# An antibody Fv against a YigZ family protein

A lone arginine stood out at the end of an acidic helical stretch in the target, a YigZ family protein from Eubacteriales. That stretch and the neighbouring strands formed the site for an antibody Fv. All structures and outcomes described here were predicted by a model, and none was measured.

Target sequence: MEYLSLGNSVEHEIVIQKSRFIGLTYQVSEEEEIFVCLEDARERYPNATHYCYGAVIGLDGLIQRFSDDGEPGGTAGMPILQVLLQKGLKNVLLVVVRYFGGIKLGAGGLVRAYSRCAAETVSKAGIVKMILSSRGTVTINYNLLGSVEHFLRQTGIIIQNIAYGERVEIQLLTNFDWDALSGKLTDLCSGNLEIKRLDSIYYHWE

Starting design: VH: EVQLQQSGAELVKPGASVKLSCTASGFTFDDESTHWVKQRPEQGLEWIGRINLEDGSTKYDPKFQGKATITADTSSNTAYLQLSSLTSEDTAVYYCARGPRLRYWGQGTTLTVSS VL: DIVLTQSQKFMSTSVGDRVSVTCKASQNNSFLLAWYQQKPGQSPKALIYSITRRFSGVPDRFTGSGSGTDFTLTISNVQSEDLAEYFCQQLFSLVYTFGGGTKLEIK

Predicted structure:
Amino acid sequence: MEYLSLGNSVEHEIVIQKSRFIGLTYQVSEEEEIFVCLEDARERYPNATHYCYGAVIGLDGLIQRFSDDGEPGGTAGMPILQVLLQKGLKNVLLVVVRYFGGIKLGAGGLVRAYSRCAAETVSKAGIVKMILSSRGTVTINYNLLGSVEHFLRQTGIIIQNIAYGERVEIQLLTNFDWDALSGKLTDLCSGNLEIKRLDSIYYHWE
Amino acid sequence: EVQLQQSGAELVKPGASVKLSCTASGFTFDDESTHWVKQRPEQGLEWIGRINLEDGSTKYDPKFQGKATITADTSSNTAYLQLSSLTSEDTAVYYCARGPRLRYWGQGTTLTVSS
Amino acid sequence: DIVLTQSQKFMSTSVGDRVSVTCKASQNNSFLLAWYQQKPGQSPKALIYSITRRFSGVPDRFTGSGSGTDFTLTISNVQSEDLAEYFCQQLFSLVYTFGGGTKLEIK
Repeated sequence: MEYLSLGNSVEHEIVIQKSRFIGLTYQVSEEEEIFVCLEDARERYPNATHYCYGAVIGLDGLIQRFSDDGEPGGTAGMPILQVLLQKGLKNVLLVVVRYFGGIKLGAGGLVRAYSRCAAETVSKAGIVKMILSSRGTVTINYNLLGSVEHFLRQTGIIIQNIAYGERVEIQLLTNFDWDALSGKLTDLCSGNLEIKRLDSIYYHWE
Repeated sequence: EVQLQQSGAELVKPGASVKLSCTASGFTFDDESTHWVKQRPEQGLEWIGRINLEDGSTKYDPKFQGKATITADTSSNTAYLQLSSLTSEDTAVYYCARGPRLRYWGQGTTLTVSS
Repeated sequence: DIVLTQSQKFMSTSVGDRVSVTCKASQNNSFLLAWYQQKPGQSPKALIYSITRRFSGVPDRFTGSGSGTDFTLTISNVQSEDLAEYFCQQLFSLVYTFGGGTKLEIK
């Protein structure tokens, strides 16, 4: 299971006819997050003339939202959304903040400005493939840490955290088959481990 | 002047339930969510969940599903945290906080679960 | 969901110094990262939101920085009242996650 999204949250500014257009990217997975991200955008860039956006949410891309936020209808939100749709992106919110510069651009000019800002912001953020991945924990005695850590690194499994208590607890993230990984770790530790599968998350591996 | 006033300390027996409250005053506007956060003595802060006071929707950390129930009474600007099937692991200070940025925090309510 | 790691559990510094508290997220993230201060016996107090923005009333000596998965709270000109535990916090998928905390001691 995989989908395309943006790898980084970035901001990008262009200036057209003295108006500033500032693109902001947010990773979102639920529609309710749009409000939270818009509040963040308002705090980062206060008192702007418009806070327009496009969003595609869900693995099937069926939740599509946009707003012109006081720009003429169809001149901002839909252009932004179309950039996301044309790139096949999901779980993305793109906000374009505008400070009016005193020079009107007309409807065609606005469409081009919002589309350009959105496209350049997407380019700056970079497109990544999000891959359904498994998180888990492995709890072992200290004498096994070296061999387990070496195995995990050689296999390309991400060690998210190591907690040092009575035993060592390793939090890991993998896109490999969990049952196969669990079996290999059990063999490596001669059964002297506690292994738990946690949740599945989408993660970009490169 | 924004304040979050929490209910007083609780001493309860294992297996029981408890309901903690958090009343906001001095807020004038905003679609506000009220959040609950747990802090055990030897551990850091753990987010439990939140309730949106406008539409009553809730979200919980998976670790607290089945343990915690968050409700609200918008007429009194009060949120509640109910904890069920109490164990010693529930002994902690419980904070309420307001807003998506958790700007305002209550004073905390100490819950002690002891046989 | 997201794991926030504050690898420095304890730090010691002196009044007037500059200290940096680090926070690493398990995956690349948005601007929705915050920092909180908790003095002994007190409730957490909000310091920084959106990676770099100070809440009203927070002294200028507190600055936030970072991008991607690596974030830093910098305290310049450390004062004795800065004795506290510092937590990073990230919002993702409507779930709030706190780092494990960094206790700052002042000599």

Residues were numbered sequentially along each chain, and those marked VH or VL belonged to the antibody. At the start, VH Lys59 and VH Arg101 formed salt bridges with target Glu30 and Glu43, while VL supplied the remaining contacts, including those to the arginine, target Arg44.

## The VL loops, from the strands to the helix

The first candidate combined VH Pro100Ala with VL Phe31Met, Leu91His and Ser93Asn, and the predicted effect was strongly negative. VL Phe31 had rested against target Ser9, Val10, Leu24, Tyr26 and Arg44, and VL Leu91 against target Val36. VL Ser93 had hydrogen-bonded to target Ser29 and, through backbone, Glu33. The model could not place the candidate reliably, so no single substitution could be blamed.

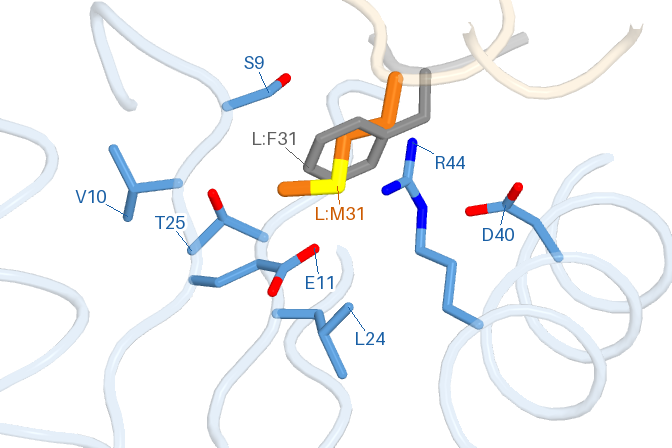
VL Phe31Met near target Ser9, Val10, Leu24 and Arg44, with the old side chain gray, the new one orange and the target's residues blue. Throughout, dashed lines are the polar contacts of just the one model drawn; the text follows the consensus of the predictions, so the two can differ.

VH Ser33Asp with VL Arg53Tyr was predicted to stabilize the complex and became the best design so far. VH position 33 had no lasting contact either way. In CDR-L2, the tyrosine still lay against target Arg44 and added a hydrogen bond to target Glu11, plausibly also relieving repulsion between arginines. The pose shifted: VH Pro100 met target Val36, VL Ser26 gained a backbone hydrogen bond to target Gln160, and VL Phe31 left target Val10 and Arg44.

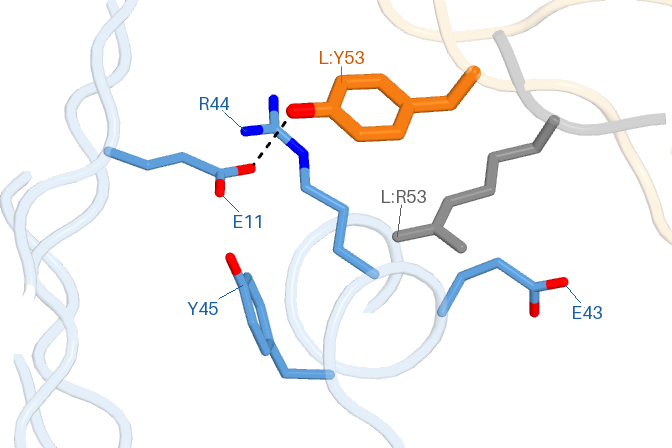
VL Arg53Tyr beside target Glu11, Glu43, Arg44 and Tyr45.

Pairing VL Leu32Tyr with Ser93Gly gave a candidate expected to be a much weaker binder, and it was dropped. No dependable pose emerged. The leucine had only grazed target Tyr26, Val36 and Cys37, but a tyrosine may have been too bulky there, while glycine removed the hydroxyl available to target Ser29.

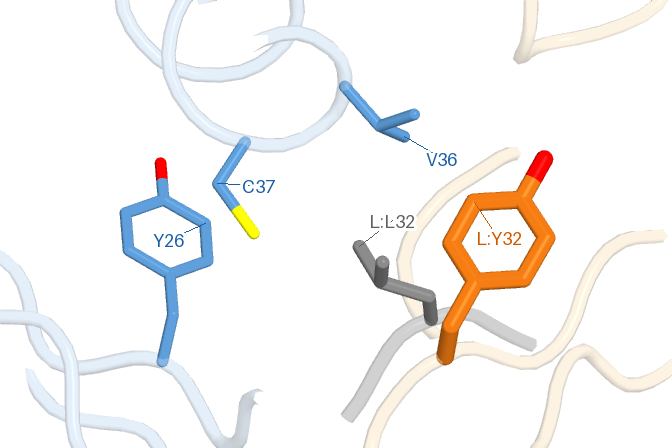
VL Leu32Tyr, laid onto the earlier pose, with target Tyr26, Val36 and Cys37.

VH Phe29Leu with VL Asn29Ile, Phe31Met and Ser93Asn was predicted to destabilize the complex severely. VL Asn29 had leaned on target Met130, and VL Phe31 had covered target residues 7–9 and 25–27. The candidate's placement was uncertain. It shared both VL Phe31Met and Ser93Asn with the first candidate, casting suspicion on that pair without separating them.

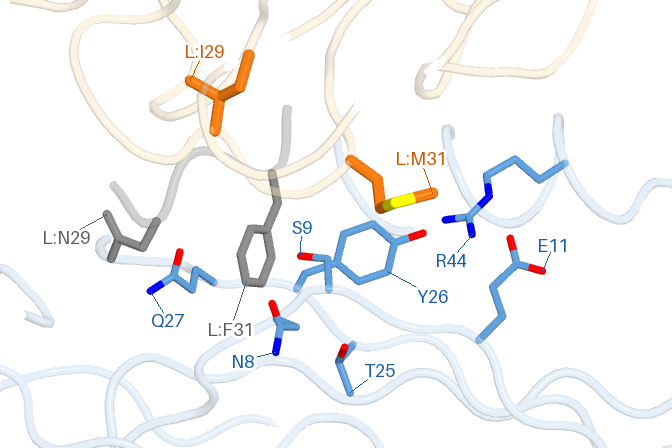
VL Phe31Met and Asn29Ile near target Asn8, Ser9, Thr25, Tyr26 and Gln27.

For VH Phe29Leu with VL Tyr53Asn, the predicted effect was sharply negative. The short asparagine lost the hydrogen bond to target Glu11 and only brushed Arg44, suggesting that the tyrosine's reach mattered, although VH position 29 also lost its faint contact with target Glu39. The pose moved, taking VL Ser26 away from target Gln160 and VL Asn28 away from target Tyr203 and His204.

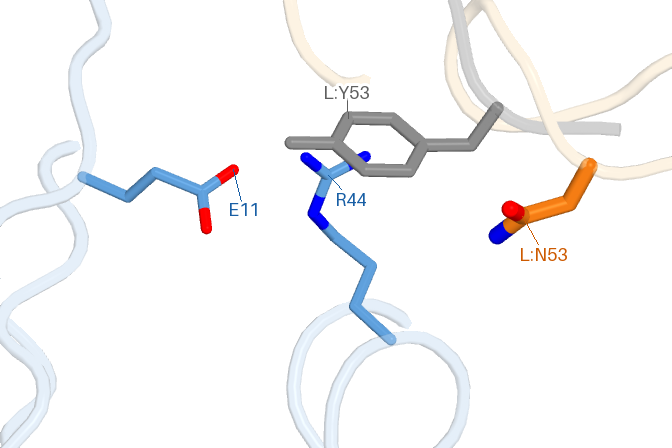
VL Tyr53Asn with target Glu11 and Arg44.

The candidate carrying VL Leu32Val and Ser50Lys was expected to bind far more weakly, and the model found no convincing arrangement for it. VL Ser50 had hydrogen-bonded to target Asp40. Lysine could complement that acid, but its length and the nearby target Arg44 may have worked against it; the shortened VL position 32 could also have contributed.

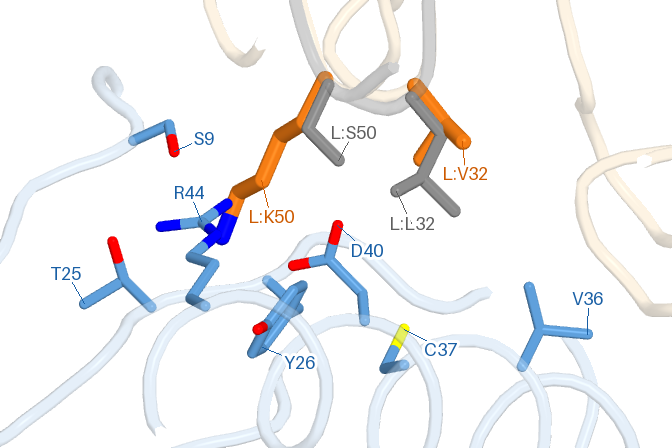
VL Ser50Lys and Leu32Val, laid onto the earlier pose, near target Tyr26, Val36, Asp40 and Arg44.

With VL Phe31Trp and Phe92Tyr, the predicted effect was positive, and both were carried forward. The larger indole kept the phenylalanine's contacts and extended to target Leu6, probably filling this surface more completely. VL Tyr92 lay against target Gln27 as its predecessor had. Elsewhere, VL Leu32 settled onto target Tyr26 and VL Tyr49 lost contact with target Asp40.

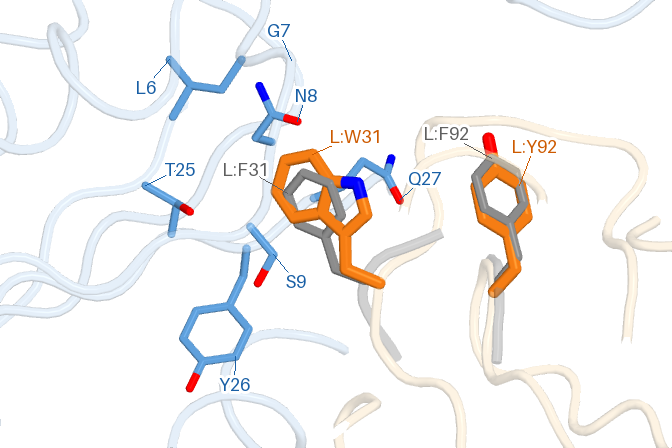
VL Phe31Trp and Phe92Tyr with target residues 6–9 and 25–27.

## CDR-H3 and the edges of the VL footprint

VH Arg101Asp with Arg103Ala was predicted to destabilize the complex greatly, leaving the Fv without a reliable position. The arginines had only skirted the helix, both at target Glu43 and VH Arg101 also at target Val36 and Asp40. Removing positive charge and adding an acid probably suited this acidic surface poorly.

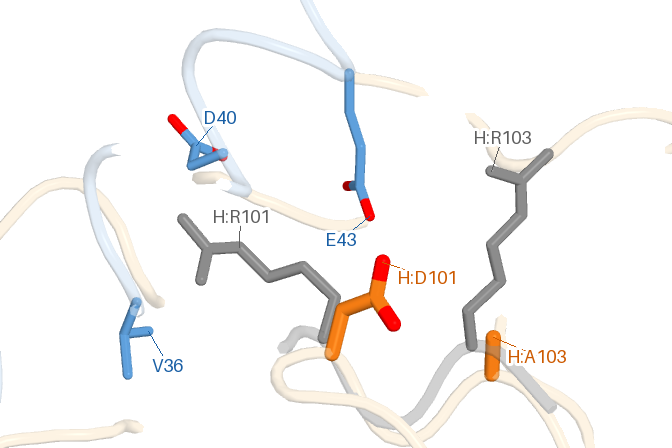
VH Arg101Asp and Arg103Ala facing target Val36, Asp40 and Glu43.

A much weaker binder was also expected from VL Asn28Leu with Ser50Asn. VL Asn28 had nestled against target Tyr203 and His204, hydrogen-bonding to the histidine's side chain and backbone. Leucine lacked the amide for such bonds, and the other substitution replaced the serine that bonded to target Asp40. With no trustworthy pose, their contributions remained unresolved.

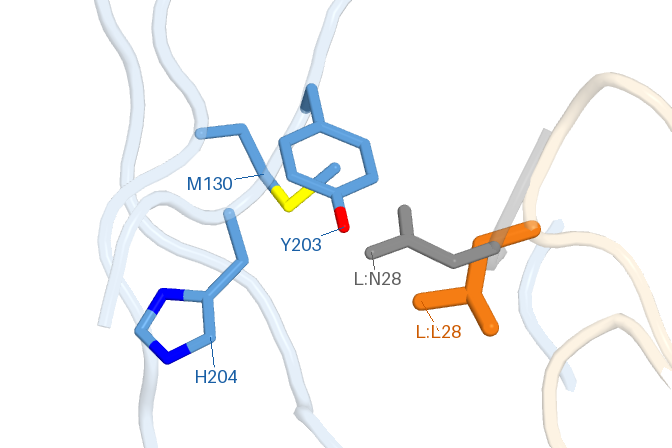
VL Asn28Leu near target Met130, Tyr203 and His204.

The predicted effect of VH Asp31Ser with VL Tyr49Asp was heavily negative, and no pose could be assigned with confidence. VH Asp31 had made no regular contact, whereas the framework residue VL Tyr49 had lain against target Glu43 and hydrogen-bonded to its backbone. Aspartate likely lost that reach while bringing like charges together.

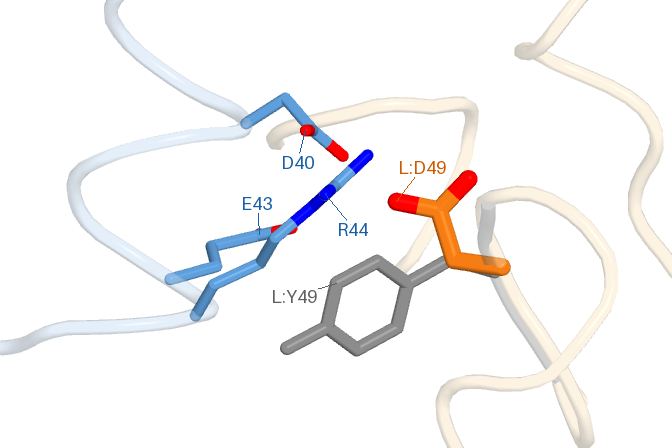
VL Tyr49Asp, laid onto the earlier pose, with target Asp40, Glu43 and Arg44.

## The acidic helix and the strand beside it

VH Ser57Lys with Arg101His was expected to be a stronger binder and became the best design so far. In CDR-H2, lysine formed a salt bridge with target Glu32, where serine had made no stable contact. The compact histidine sat against target Asp40 and hydrogen-bonded to it, replacing the arginine's glancing contacts. Either could have driven the gain, which came even as VH Glu32 approached the like-charged target Glu39.

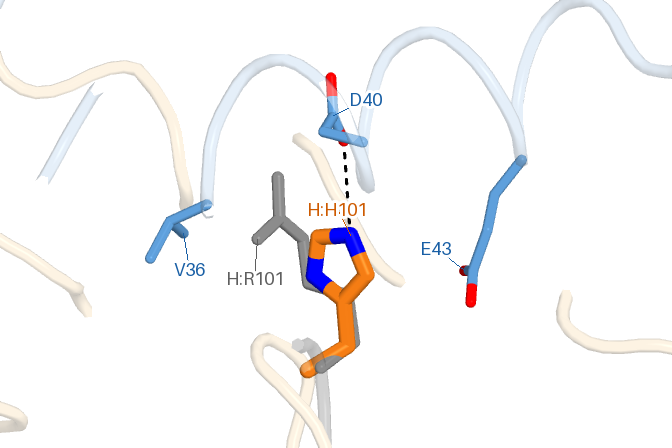
VH Arg101His facing target Val36, Asp40 and Glu43.

Together, VH Glu32Phe, Lys57Ile and His101Arg and VL Asn29Gly were predicted to destabilize the complex markedly. The phenylalanine removed the charge clash with target Glu39, but the salt bridge to target Glu32 and the histidine's bond to Asp40 disappeared. Glycine gave up target Met130, and VL Asn28 and Tyr49 each lost backbone hydrogen bonding. These losses apparently outweighed both the charge relief and a new bond from VL Tyr53 to target Arg44.

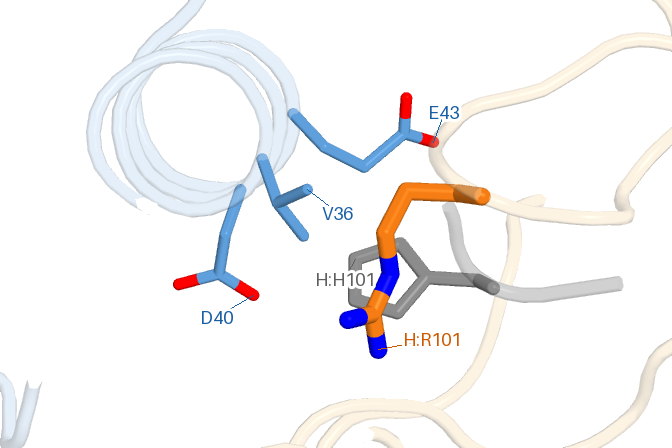
VH His101Arg with target Val36, Asp40 and Glu43.

VL Trp31Ser with Leu32Lys had a large negative predicted effect and yielded no credible pose. Serine could hardly cover the surface that the indole had spanned, and lysine put a charge where leucine had rested on target Tyr26. Either could explain the result.

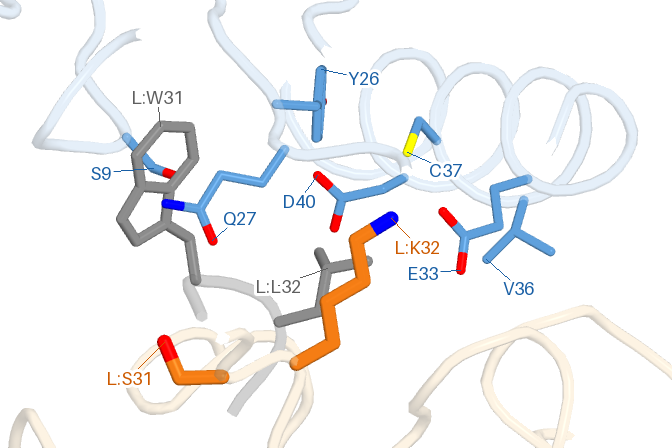
VL Trp31Ser and Leu32Lys near target Ser9, Tyr26, Gln27 and Val36.

The combination of VH Thr28Ser, Asp31Thr and Leu102Pro with VL Phe55Tyr was predicted to stabilize the complex and was kept. VL Tyr55 rested against target Glu43, which phenylalanine had only skimmed. VH position 31 traded a faint contact with target Phe35 for one with Glu39, perhaps helped by shedding its negative charge. VH positions 28 and 102 had no persistent target contact, so the contacts explained little about their roles.

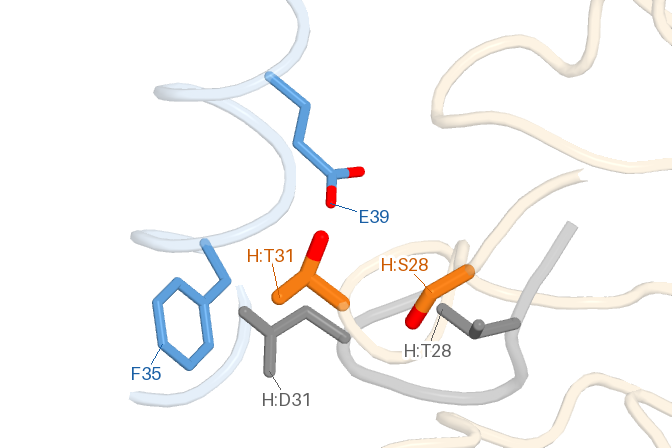
VH Asp31Thr and Thr28Ser near target Phe35 and Glu39.

## The whole interface

That candidate was the best overall, with a confidently modelled interface, and was expected to be a far stronger binder than the start. It carried VH Thr28Ser, Asp31Thr, Ser33Asp, Ser57Lys, Arg101His and Leu102Pro, plus VL Phe31Trp, Arg53Tyr, Phe55Tyr and Phe92Tyr.

Final design: VH: EVQLQQSGAELVKPGASVKLSCTASGFSFDTEDTHWVKQRPEQGLEWIGRINLEDGKTKYDPKFQGKATITADTSSNTAYLQLSSLTSEDTAVYYCARGPHPRYWGQGTTLTVSS VL: DIVLTQSQKFMSTSVGDRVSVTCKASQNNSWLLAWYQQKPGQSPKALIYSITYRYSGVPDRFTGSGSGTDFTLTISNVQSEDLAEYFCQQLYSLVYTFGGGTKLEIK

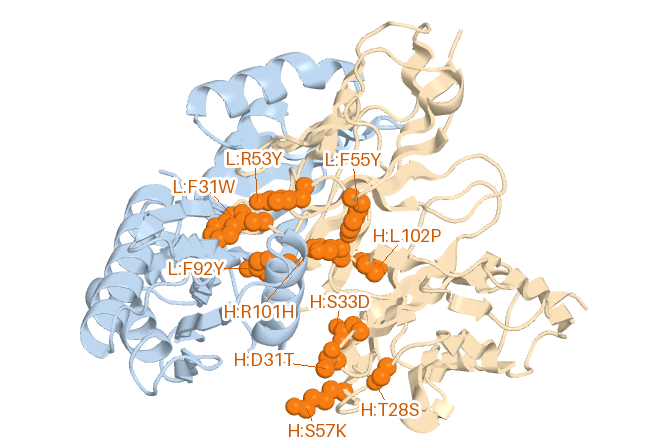
The final complex, with the target pale blue, the binder pale orange and side chains that differ from the start as orange spheres.

Although no substitution was tested alone, the predictions favored a large aromatic at VL position 31 over target residues 6–9 and 25–27, with leucine beside it at VL position 32. Around target Glu43 and Arg44 they favored tyrosines at VL positions 49, 53 and 55, with VL Tyr53 reaching target Glu11. Small polar side chains held the hydrogen bonds: VL Asn28 to target His204, VL Ser50 to target Asp40 and Arg44, and VL Ser93 to target Ser29.

On the acidic face, the favored design set VH Lys59, Lys57 and Arg103 against target Glu30, Glu32 and Glu43, respectively, and VH His101 against target Asp40. The predictions disfavored candidates that placed acids at VH position 101 or VL position 49, shrank the aromatics at VL positions 31 or 53, or replaced VL Leu32 or those small hydrogen-bonding residues.